A minibinder against an RHS repeat protein from Proteus

The starting design is a 64-residue helical minibinder that lays its first and third helices across strands and adjoining loops of its target, an RHS repeat protein from Proteus.

Target sequence: MKWVCKRIKVHFTYDALGRITREQTGDDIVEFNYDELNNLSRLTLPQGDSLNWLYYGSGHATAINHLIDGRSQLITEFERDDLHREISRTQGALTQYRQYDKLGRTISTFSSRDKQHPLNGITLWRKWFYDPQDNLAPWKTPIEVG

Starting design: GPLPLSPSERKPAMYRLLRRLARENASEEEVREAFEAFVREYGFSDPSEEAFQVFYSIYRVIRR

In silico complex, binder last:
Amino acid sequence: MKWVCKRIKVHFTYDALGRITREQTGDDIVEFNYDELNNLSRLTLPQGDSLNWLYYGSGHATAINHLIDGRSQLITEFERDDLHREISRTQGALTQYRQYDKLGRTISTFSSRDKQHPLNGITLWRKWFYDPQDNLAPWKTPIEVG
Amino acid sequence: GPLPLSPSERKPAMYRLLRRLARENASEEEVREAFEAFVREYGFSDPSEEAFQVFYSIYRVIRR
């Protein structure tokens, strides 16, 4: 076997299930940890901080956190309906809301910075229309939101 | 070339992509192009700006 270009080597370690648990590139080590349902639950970065995923059920993500020096900072929070489909996601002050038709196709999204009263601050409102025989009509996106 | 990825393999592969981009000091535009290509290839829902902003926030954590 020939190295592709240089002496940069990437070493991988796997668990008994064949899942990657460690990637080493030079002195940089990234570790991967999984929950018992085969969901990636933690990514440990070379500096020692980590990204952590929280789930419910079989693997429906509810949050992504950045853990550094024992402190957890929320990156993203998700809300899901009874079919476990994403109906909102929040990053910082901005929340995107998503609605579905009975076939599970997205029919609307909008964003808002007012989580208590989302309809007071709607931006980026998009709608999708589907005809009865096709899955997607032409996209309609509000061109001039403000 | 990339092999078909199971659902459990997609998330680790995506974060390995972000880590490679971080080592290359990729610009936001380059990260966006790579993310959109990755999402299209593996059958995620269409890439929204909000979804990209989540992954770009993670990229900035990884790159710092």
């Amino acid at each position: 076997m020939k190295w592709v270009c240089k002496r940069i080597k990437v070493h991988f370690t796997y668990d008994a299930l064949g899942r990657i648990t460690r990637e080493q590139t030079g002195d940089d080590i990234v570790e991967f940890n999984y929950d018992e349902l085969n969901n990636l639950s933690r990514l440990t970065l070379p500096q020692g901080d980590s990204l952590n995923w929280l789930y419910y059920g079989s693997g429906h993500a509810t949050a992504i956190n950045h853990l550094i020096d024992g402190r957890s900072q929320l990156i993203t929070e998700f809300e899901r309906d009874d079919l476990h489909r994403e109906i909102s996601r929040t990053q910082g002050a901005l929340t995107q809301y998503r609605q579905y038709d009975k076939l599970g196709r997205t029919i609307s999204t909008f964003s808002s910075r007012d989580k208590q009263h989302p309809l007071n601050g709607i931006t980026l409102w998009r709608k999708w229309f589907y005809d009865p025989q096709d899955n997607l009509a032409p996209w309609k996106t509000p061109i001039e939101v403000g | 070339g990339p092999l078909p990825l199971s659902p459990s393999e997609r998330k680790p592969a995506m974060y390995r992509l972000l880590r490679r981009l971080a080592r290359e000091n990729a610009s936001e535009e380059e990260v966006r192009e790579a993310f959109e290509a990755f999402v299209r290839e593996y059958g995620f829902s269409d890439p929204s700006e909000e979804a990209f902003q989540v992954f770009y926030s993670i990229y900035r954590v990884i790159r710092r």

On the binder's first helix, Lys11, Pro12 and Tyr15 rest on hydrophobic target residues, while Arg19 forms salt bridges with target Glu23 and Asp28. The third helix hydrogen-bonds to target Gln91, Gln96 and Ser111, and the binder's terminal Arg64 pairs with target Asp49. All structures and binding effects here are computed predictions, not experimental measurements. Each candidate is made from the baseline, meaning the best design so far, and compared with it.

1. Is mutating binder arginine 23 to histidine expected to enhance or reduce affinity? Prediction: Neither. Arg23, on the first helix, rests against target Thr25, whereas histidine lies against target Trp3 and Val4. One contact appears to be traded for others of similar worth, and the starting design remains the baseline.

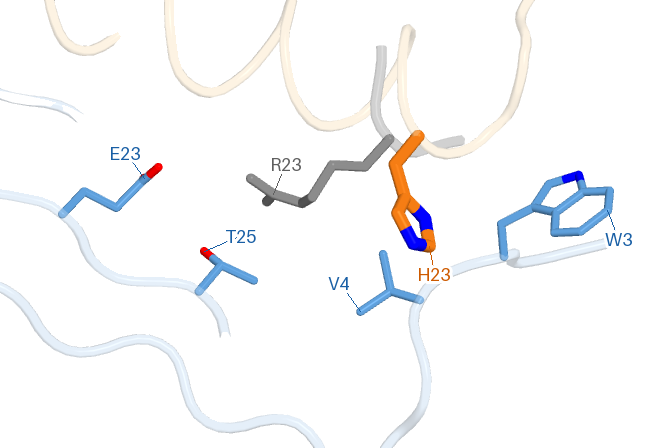
Arginine 23 to histidine, with the old side chain in gray, the new one in orange, and target Trp3, Val4, Glu23 and Thr25 in blue. Here and below, any dashes link polar atoms that lie close in one sampled model; a bond that most other predictions lack is treated as absent in the text.

2. Would a candidate changing arginine 16 to phenylalanine be preferred over the baseline? Prediction: Yes, it binds better. On the first helix, Arg16 touches only target Phe12, while phenylalanine also reaches Ile20 and Phe32. An aromatic ring probably suits this hydrophobic patch better than a charged group does. Elsewhere, binder Tyr15 gains packing and a hydrogen bond with target Glu23, and binder Arg64 meets target Gln47, while binder Arg19 and Arg23 lose their packing on target Val30 and Thr25, respectively. Phe16 is carried forward.

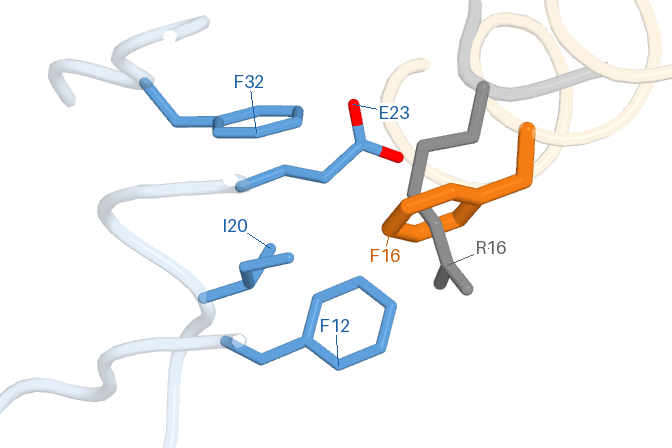
Arginine 16 to phenylalanine, with target Phe12, Ile20, Glu23 and Phe32.

3. What is the effect on binding of serine 8 to asparagine? Prediction: Negative. Ser8, early in the first helix, touches target Asn38 and hydrogen-bonds to it. Asparagine also touches that loop residue and bonds to its backbone. Such similar contacts do not explain the decline. Ser8 stays.

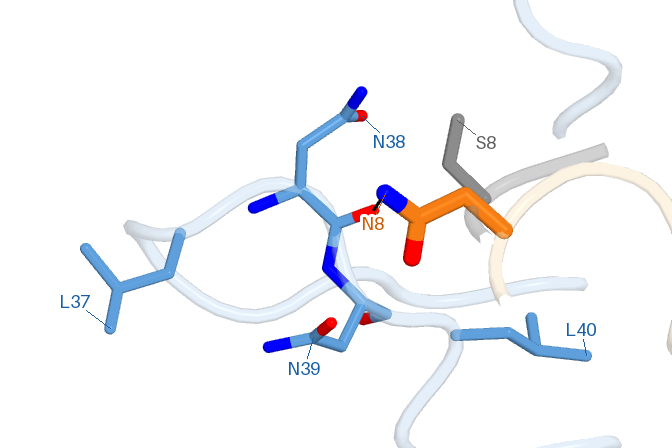
Serine 8 to asparagine, beside target Leu37, Asn38, Asn39 and Leu40.

4. Should valine 61 to isoleucine be avoided? Prediction: No, it boosts binding. Both side chains sit on the third helix against target Leu51 and His66. Since the partners are unchanged, the likely benefit is that isoleucine's extra carbon fills the space more snugly. Ile61 joins Phe16 in the baseline.

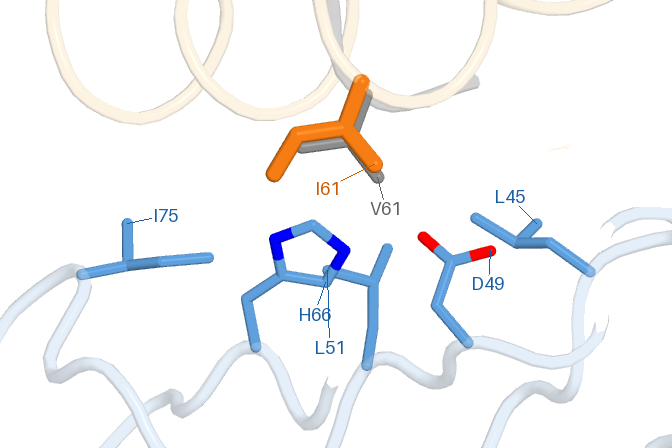
Valine 61 to isoleucine, with target Leu45, Leu51, His66 and Ile75.

5. Which binds more tightly, the baseline or a candidate changing arginine 19 to glycine? Prediction: The baseline, by a wide margin. Arg19, on the first helix, makes a salt bridge to target Glu23 and a hydrogen bond to Thr25. The candidate cannot be placed reliably on the target, so its contacts are unknown. Glycine has no side chain to make those bonds and may also loosen the helix. The mutation is dropped.

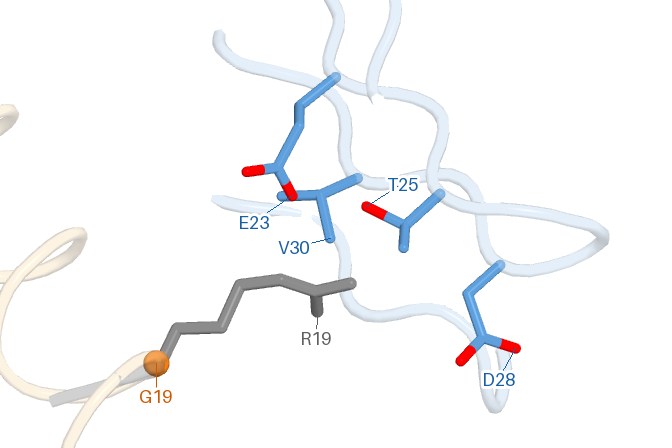
Arginine 19 to glycine, with the candidate laid onto the baseline's pose near target Glu23, Thr25, Asp28 and Val30.

6. Would serine 8 to tyrosine help or hurt the interaction? Prediction: Hurt. Tyrosine lies against target Asn38, as serine does, and its large ring finds no additional partner. With asparagine also faring worse, a reasonable inference is that this spot beside the target loop suits a small side chain. Ser8 is kept.

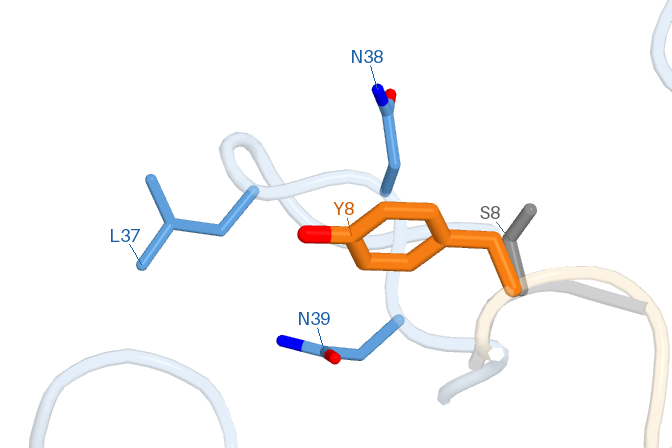
Serine 8 to tyrosine, beside target Leu37, Asn38 and Asn39.

7. Is aspartate 46 to leucine expected to enhance or reduce affinity? Prediction: Reduce it. In this binder loop, either residue touches target Trp128, and the candidate loses a separate contact between binder Phe16 and target Glu23. Leucine might seem a natural neighbor for tryptophan, and the local contacts give no clear reason for the result. Asp46 remains.

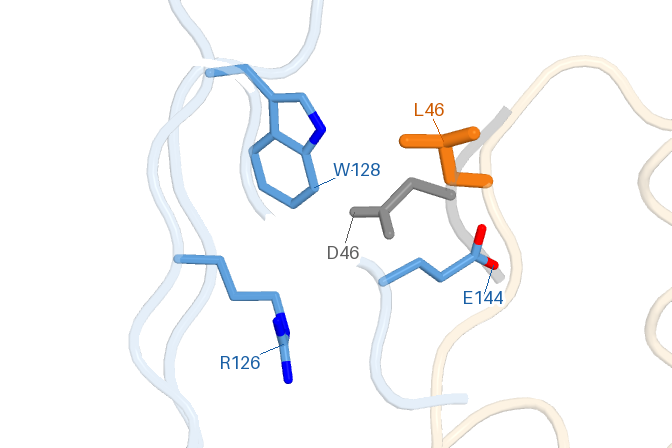
Aspartate 46 to leucine, with target Arg126, Trp128 and Glu144.

8. Would a candidate changing serine 57 to aspartate be preferred for engaging the target? Prediction: No, the baseline binds better. Both residues hydrogen-bond from the third helix to target Gln91, so the bond alone does not distinguish them. One possibility is that stripping water from a charged carboxylate costs more than it does for a neutral hydroxyl. Ser57 stays.

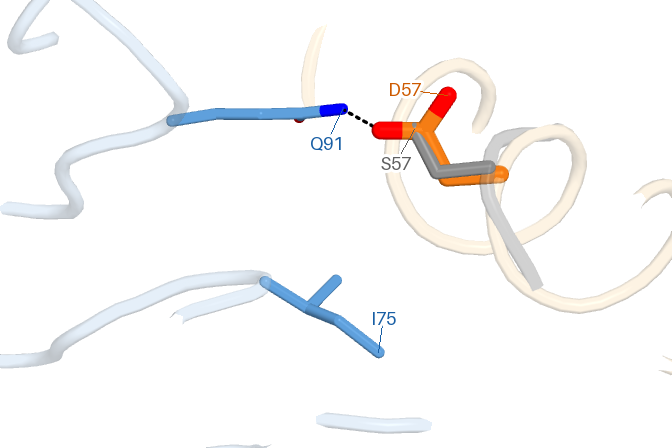
Serine 57 to aspartate, with target Ile75 and Gln91.

9. How does glutamate 50 to valine affect binding? Prediction: Negatively. Glu50, on the third helix, hydrogen-bonds to target Gln96 and Ser111. Valine gives up these bonds and lies against target Arg89, Thr90, Leu94 and Gln96. Binder Val54 gains packing on target Gln91, while binder Phe16 loses touch with target Glu23. A branched, nonpolar side chain may fit this largely polar site poorly despite having more neighbors. Glu50 is retained.

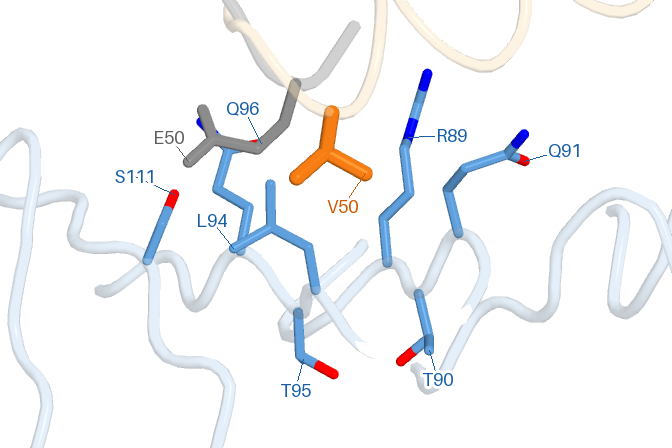
Glutamate 50 to valine, with target Arg89, Thr90, Leu94, Gln96 and Ser111.

10. Should arginine 64 to leucine be avoided? Prediction: Yes, binding drops. The binder's last residue forms a salt bridge with target Asp49 and a hydrogen bond with Gln47. Leucine's side chain can make neither and only grazes Gln47, which suggests that this target loop calls for a long, positively charged partner. Arg64 stays.

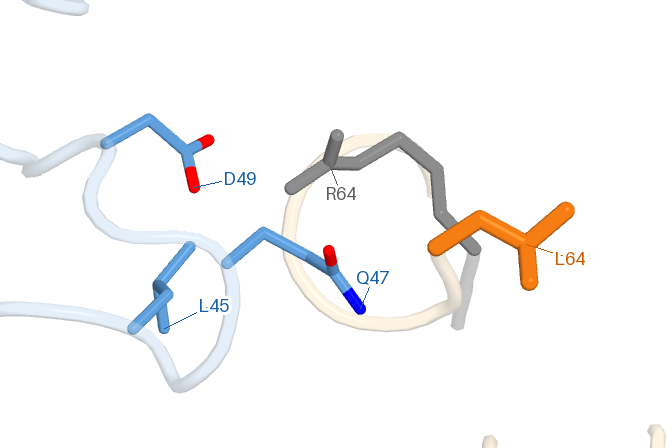
Arginine 64 to leucine, with target Leu45, Gln47 and Asp49.

11. Compare a candidate changing glutamate 50 to alanine with the baseline: which binds more tightly? Prediction: Neither; they look equivalent. Alanine sits against target Arg89 and Gln96 without glutamate's hydrogen bonds. Binder Gln53 gains a backbone hydrogen bond to target Gln91, and binder Tyr15 loses its packing on target Glu23. Glutamate's bonds thus seem dispensable, and valine's penalty more likely reflects its shape or its lower tendency to form a helix. The baseline keeps Glu50.

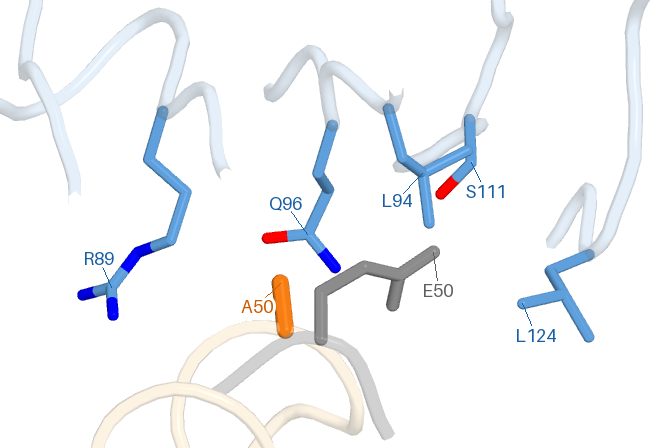
Glutamate 50 to alanine, with target Arg89, Leu94, Gln96 and Ser111.

12. Would valine 54 to serine help or hurt the interaction? Prediction: Hurt. Val54, on the third helix, presses against target Thr76 and makes a backbone hydrogen bond to Gln91. Serine hydrogen-bonds to target Thr76, Arg89 and Gln91 but gives up the packing. New polar bonds must compete with water, and here they apparently fail to repay the lost nonpolar contact. Val54 remains.

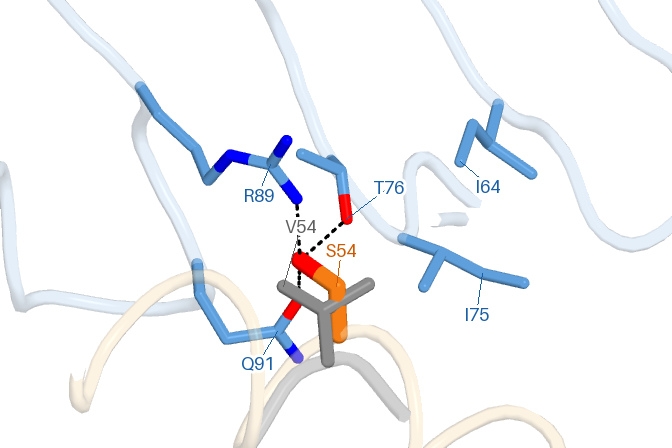
Valine 54 to serine, with target Thr76, Arg89 and Gln91.

13. Are proline 12 to phenylalanine and phenylalanine 16 to valine, made together, expected to enhance or reduce affinity? Prediction: Reduce it. The binder's new Phe12 touches target Ile20 and Phe32, as proline does, but Val16 has no lasting contact in place of the old ring's hold on target Phe12, Ile20, Glu23 and Phe32. Binder Ile61 and Ile62 gain contacts with target Ile75 and Leu51, respectively, and binder Arg64 adds a backbone hydrogen bond to target Gln47. Losing the ring at 16 is a plausible cause, though neither mutation is tested alone. Both are dropped.

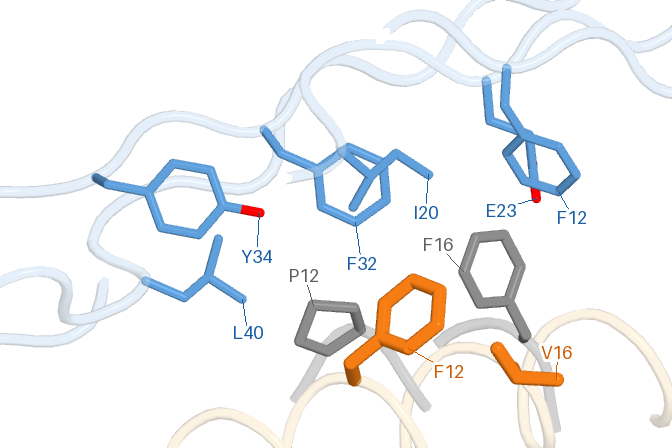
Proline 12 to phenylalanine and phenylalanine 16 to valine, with target Phe12, Ile20, Glu23 and Phe32.

14. Would a candidate changing arginine 19 to proline be preferred over the baseline? Prediction: No, the baseline binds far better. Proline loses the bonds to target Glu23 and Thr25, merely brushing Glu23, and the binder shifts position. Binder Lys11 parts from target Leu40, Trp53 and Tyr55. In the new pose, binder Tyr15 meets target Trp53, and binder Arg23 touches target Val10 and takes over the salt bridge to Glu23. Proline probably distorts the helix as well as removing the charge. It is not kept.

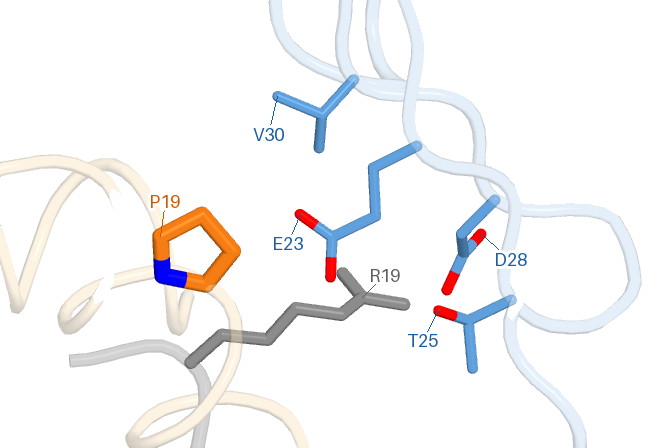
Arginine 19 to proline, with target Glu23, Thr25, Asp28 and Val30.

15. What is the effect on binding of serine 48 to threonine? Prediction: Neutral. Both residues hydrogen-bond from a binder loop to target Gln96. Threonine, with its extra methyl group, also leans against that glutamine, to no evident advantage. The baseline keeps Ser48.

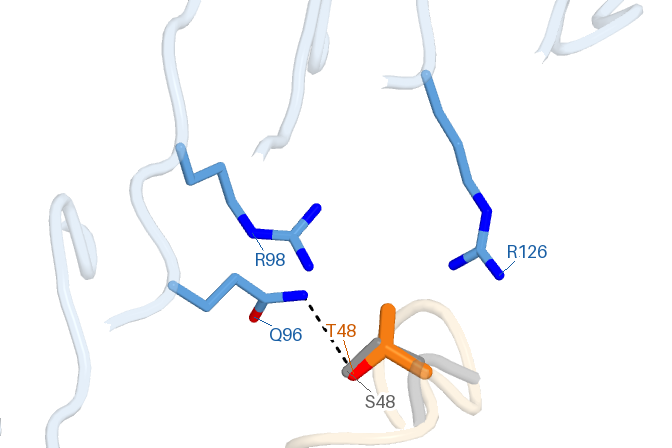
Serine 48 to threonine, with target Gln96, Arg98 and Arg126.

16. Should isoleucine 58 to valine be avoided? Prediction: Yes, binding drops. Ile58, on the third helix, makes only glancing contact with target Leu51 and Ile75. Valine grazes Leu51 alone, and binder Phe16 loses its contact with target Glu23. Such light contacts hardly explain the result, although isoleucine may help support the binder's own fold. Ile58 stays.

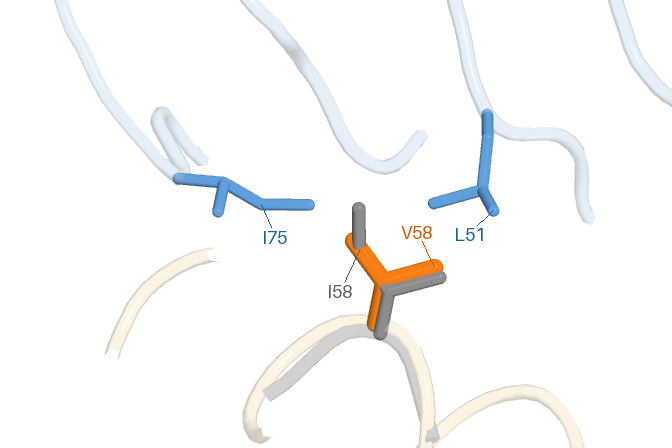
Isoleucine 58 to valine, with target Leu51 and Ile75.

17. Which binds more tightly, the baseline or a candidate combining proline 12 to valine with arginine 19 to lysine? Prediction: The candidate. Val12 keeps proline's contacts with target Ile20 and Phe32. Lys19 preserves the salt bridge to target Glu23 and the hydrogen bond to Thr25, and also lies against Glu23. Binder Ser8 gains hydrogen bonds to the target backbone at Asn38 and Leu40, while binder Lys11 loses its bond to target Tyr55 and binder Tyr15 its packing on Glu23. The first helix may settle more comfortably, but neither mutation can be credited alone. Both are carried forward.

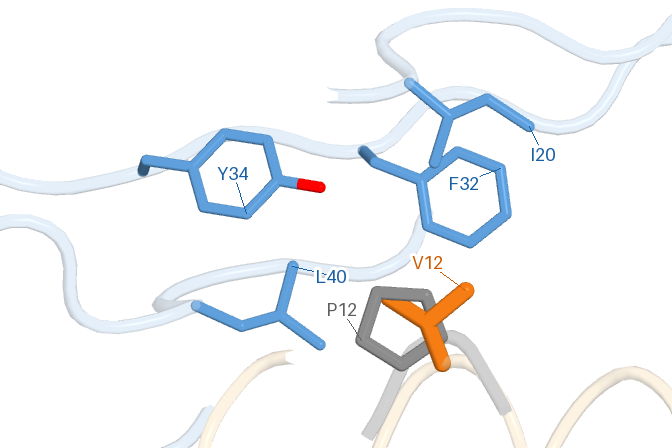
Proline 12 to valine, with target Ile20, Phe32, Tyr34 and Leu40.

18. Would lysine 11 to leucine help or hurt the interaction? Prediction: Neither, really. Both side chains reach from the first helix to target Leu40 and Trp53. Lysine seems to contribute through its hydrocarbon stem, a role that leucine can fill without a charge. Lys11 remains.

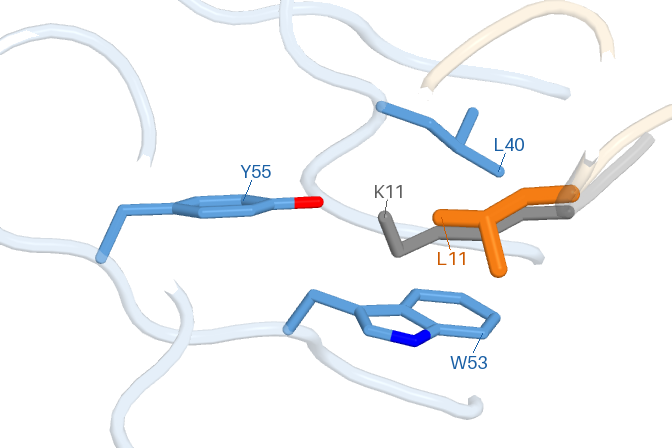
Lysine 11 to leucine, with target Leu40, Trp53 and Tyr55.

19. Are aspartate 46 to tyrosine and isoleucine 61 to lysine together expected to enhance or reduce affinity? Prediction: Reduce it greatly. In the current baseline, Asp46 has no persistent target partner, while Ile61 rests on target Leu51 and His66. No dependable bound arrangement emerges for the candidate. Placing a charge in the packing site at 61 is a likely cause, though the tyrosine may contribute. Neither mutation is kept.

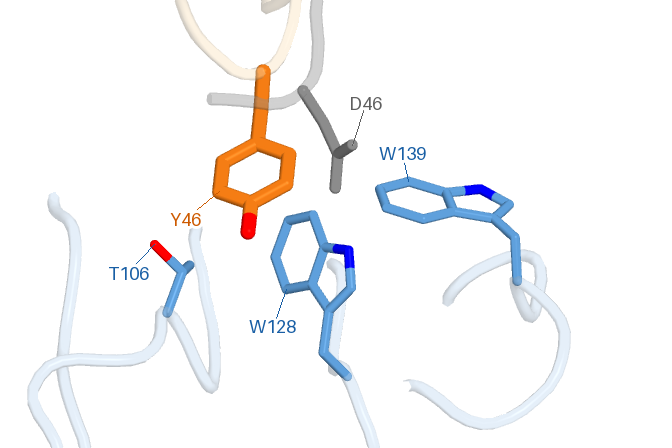
Aspartate 46 to tyrosine, with the candidate laid onto the baseline's pose near target Thr106, Trp128 and Trp139.

The best design overall is candidate 17, which carries proline 12 to valine, arginine 16 to phenylalanine, arginine 19 to lysine and valine 61 to isoleucine. It is predicted to bind far better than the starting design, and its interface is modelled with confidence.

Final design: GPLPLSPSERKVAMYFLLKRLARENASEEEVREAFEAFVREYGFSDPSEEAFQVFYSIYRIIRR

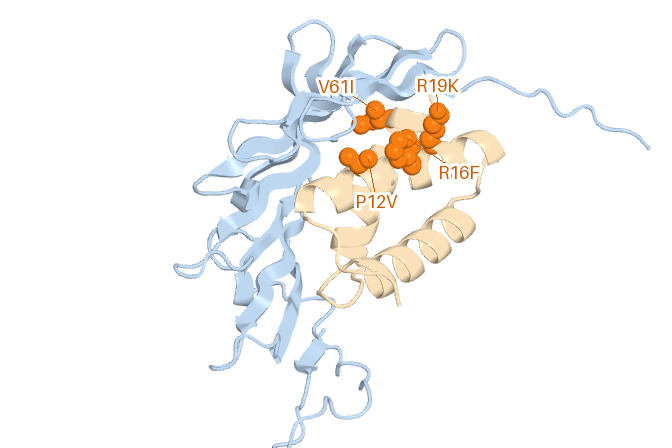
The final complex, with the target in pale blue, the binder in pale orange and the side chains that differ from the start as orange spheres.

On the binder's first helix, the predictions favor a hydrophobic face with a positive charge beside it. Position 16 suits an aromatic ring against target Phe12 and Ile20, while binder Val12 and Tyr15 cover the patch around target Phe32. Position 19 suits lysine or arginine, bonded to target Glu23 and Thr25, with Lys19 and Val12 the best pairing tried. Small serine is favored at 8, and either lysine or leucine at 11 can cover target Leu40 and Trp53.

Along the third helix and tail, the predictions favor nonpolar Val54 against target Thr76, neutral Ser57 bonded to target Gln91, isoleucine at 58 and 61 near target Leu51, and Arg64 paired with target Asp49. Histidine at 23, threonine at 48 and alanine at 50 are tolerated without gain.

The predictions weigh most heavily against glycine or proline at 19 and the combination of Tyr46 with Lys61. They also disfavor larger residues at 8, the pairing of Phe12 with Val16, leucine at 46 or 64, valine at 50 or 58, serine at 54 and aspartate at 57. Extra contacts alone do not ensure better predicted binding, which appears to depend on matching each side chain's size and polarity to its patch of the target.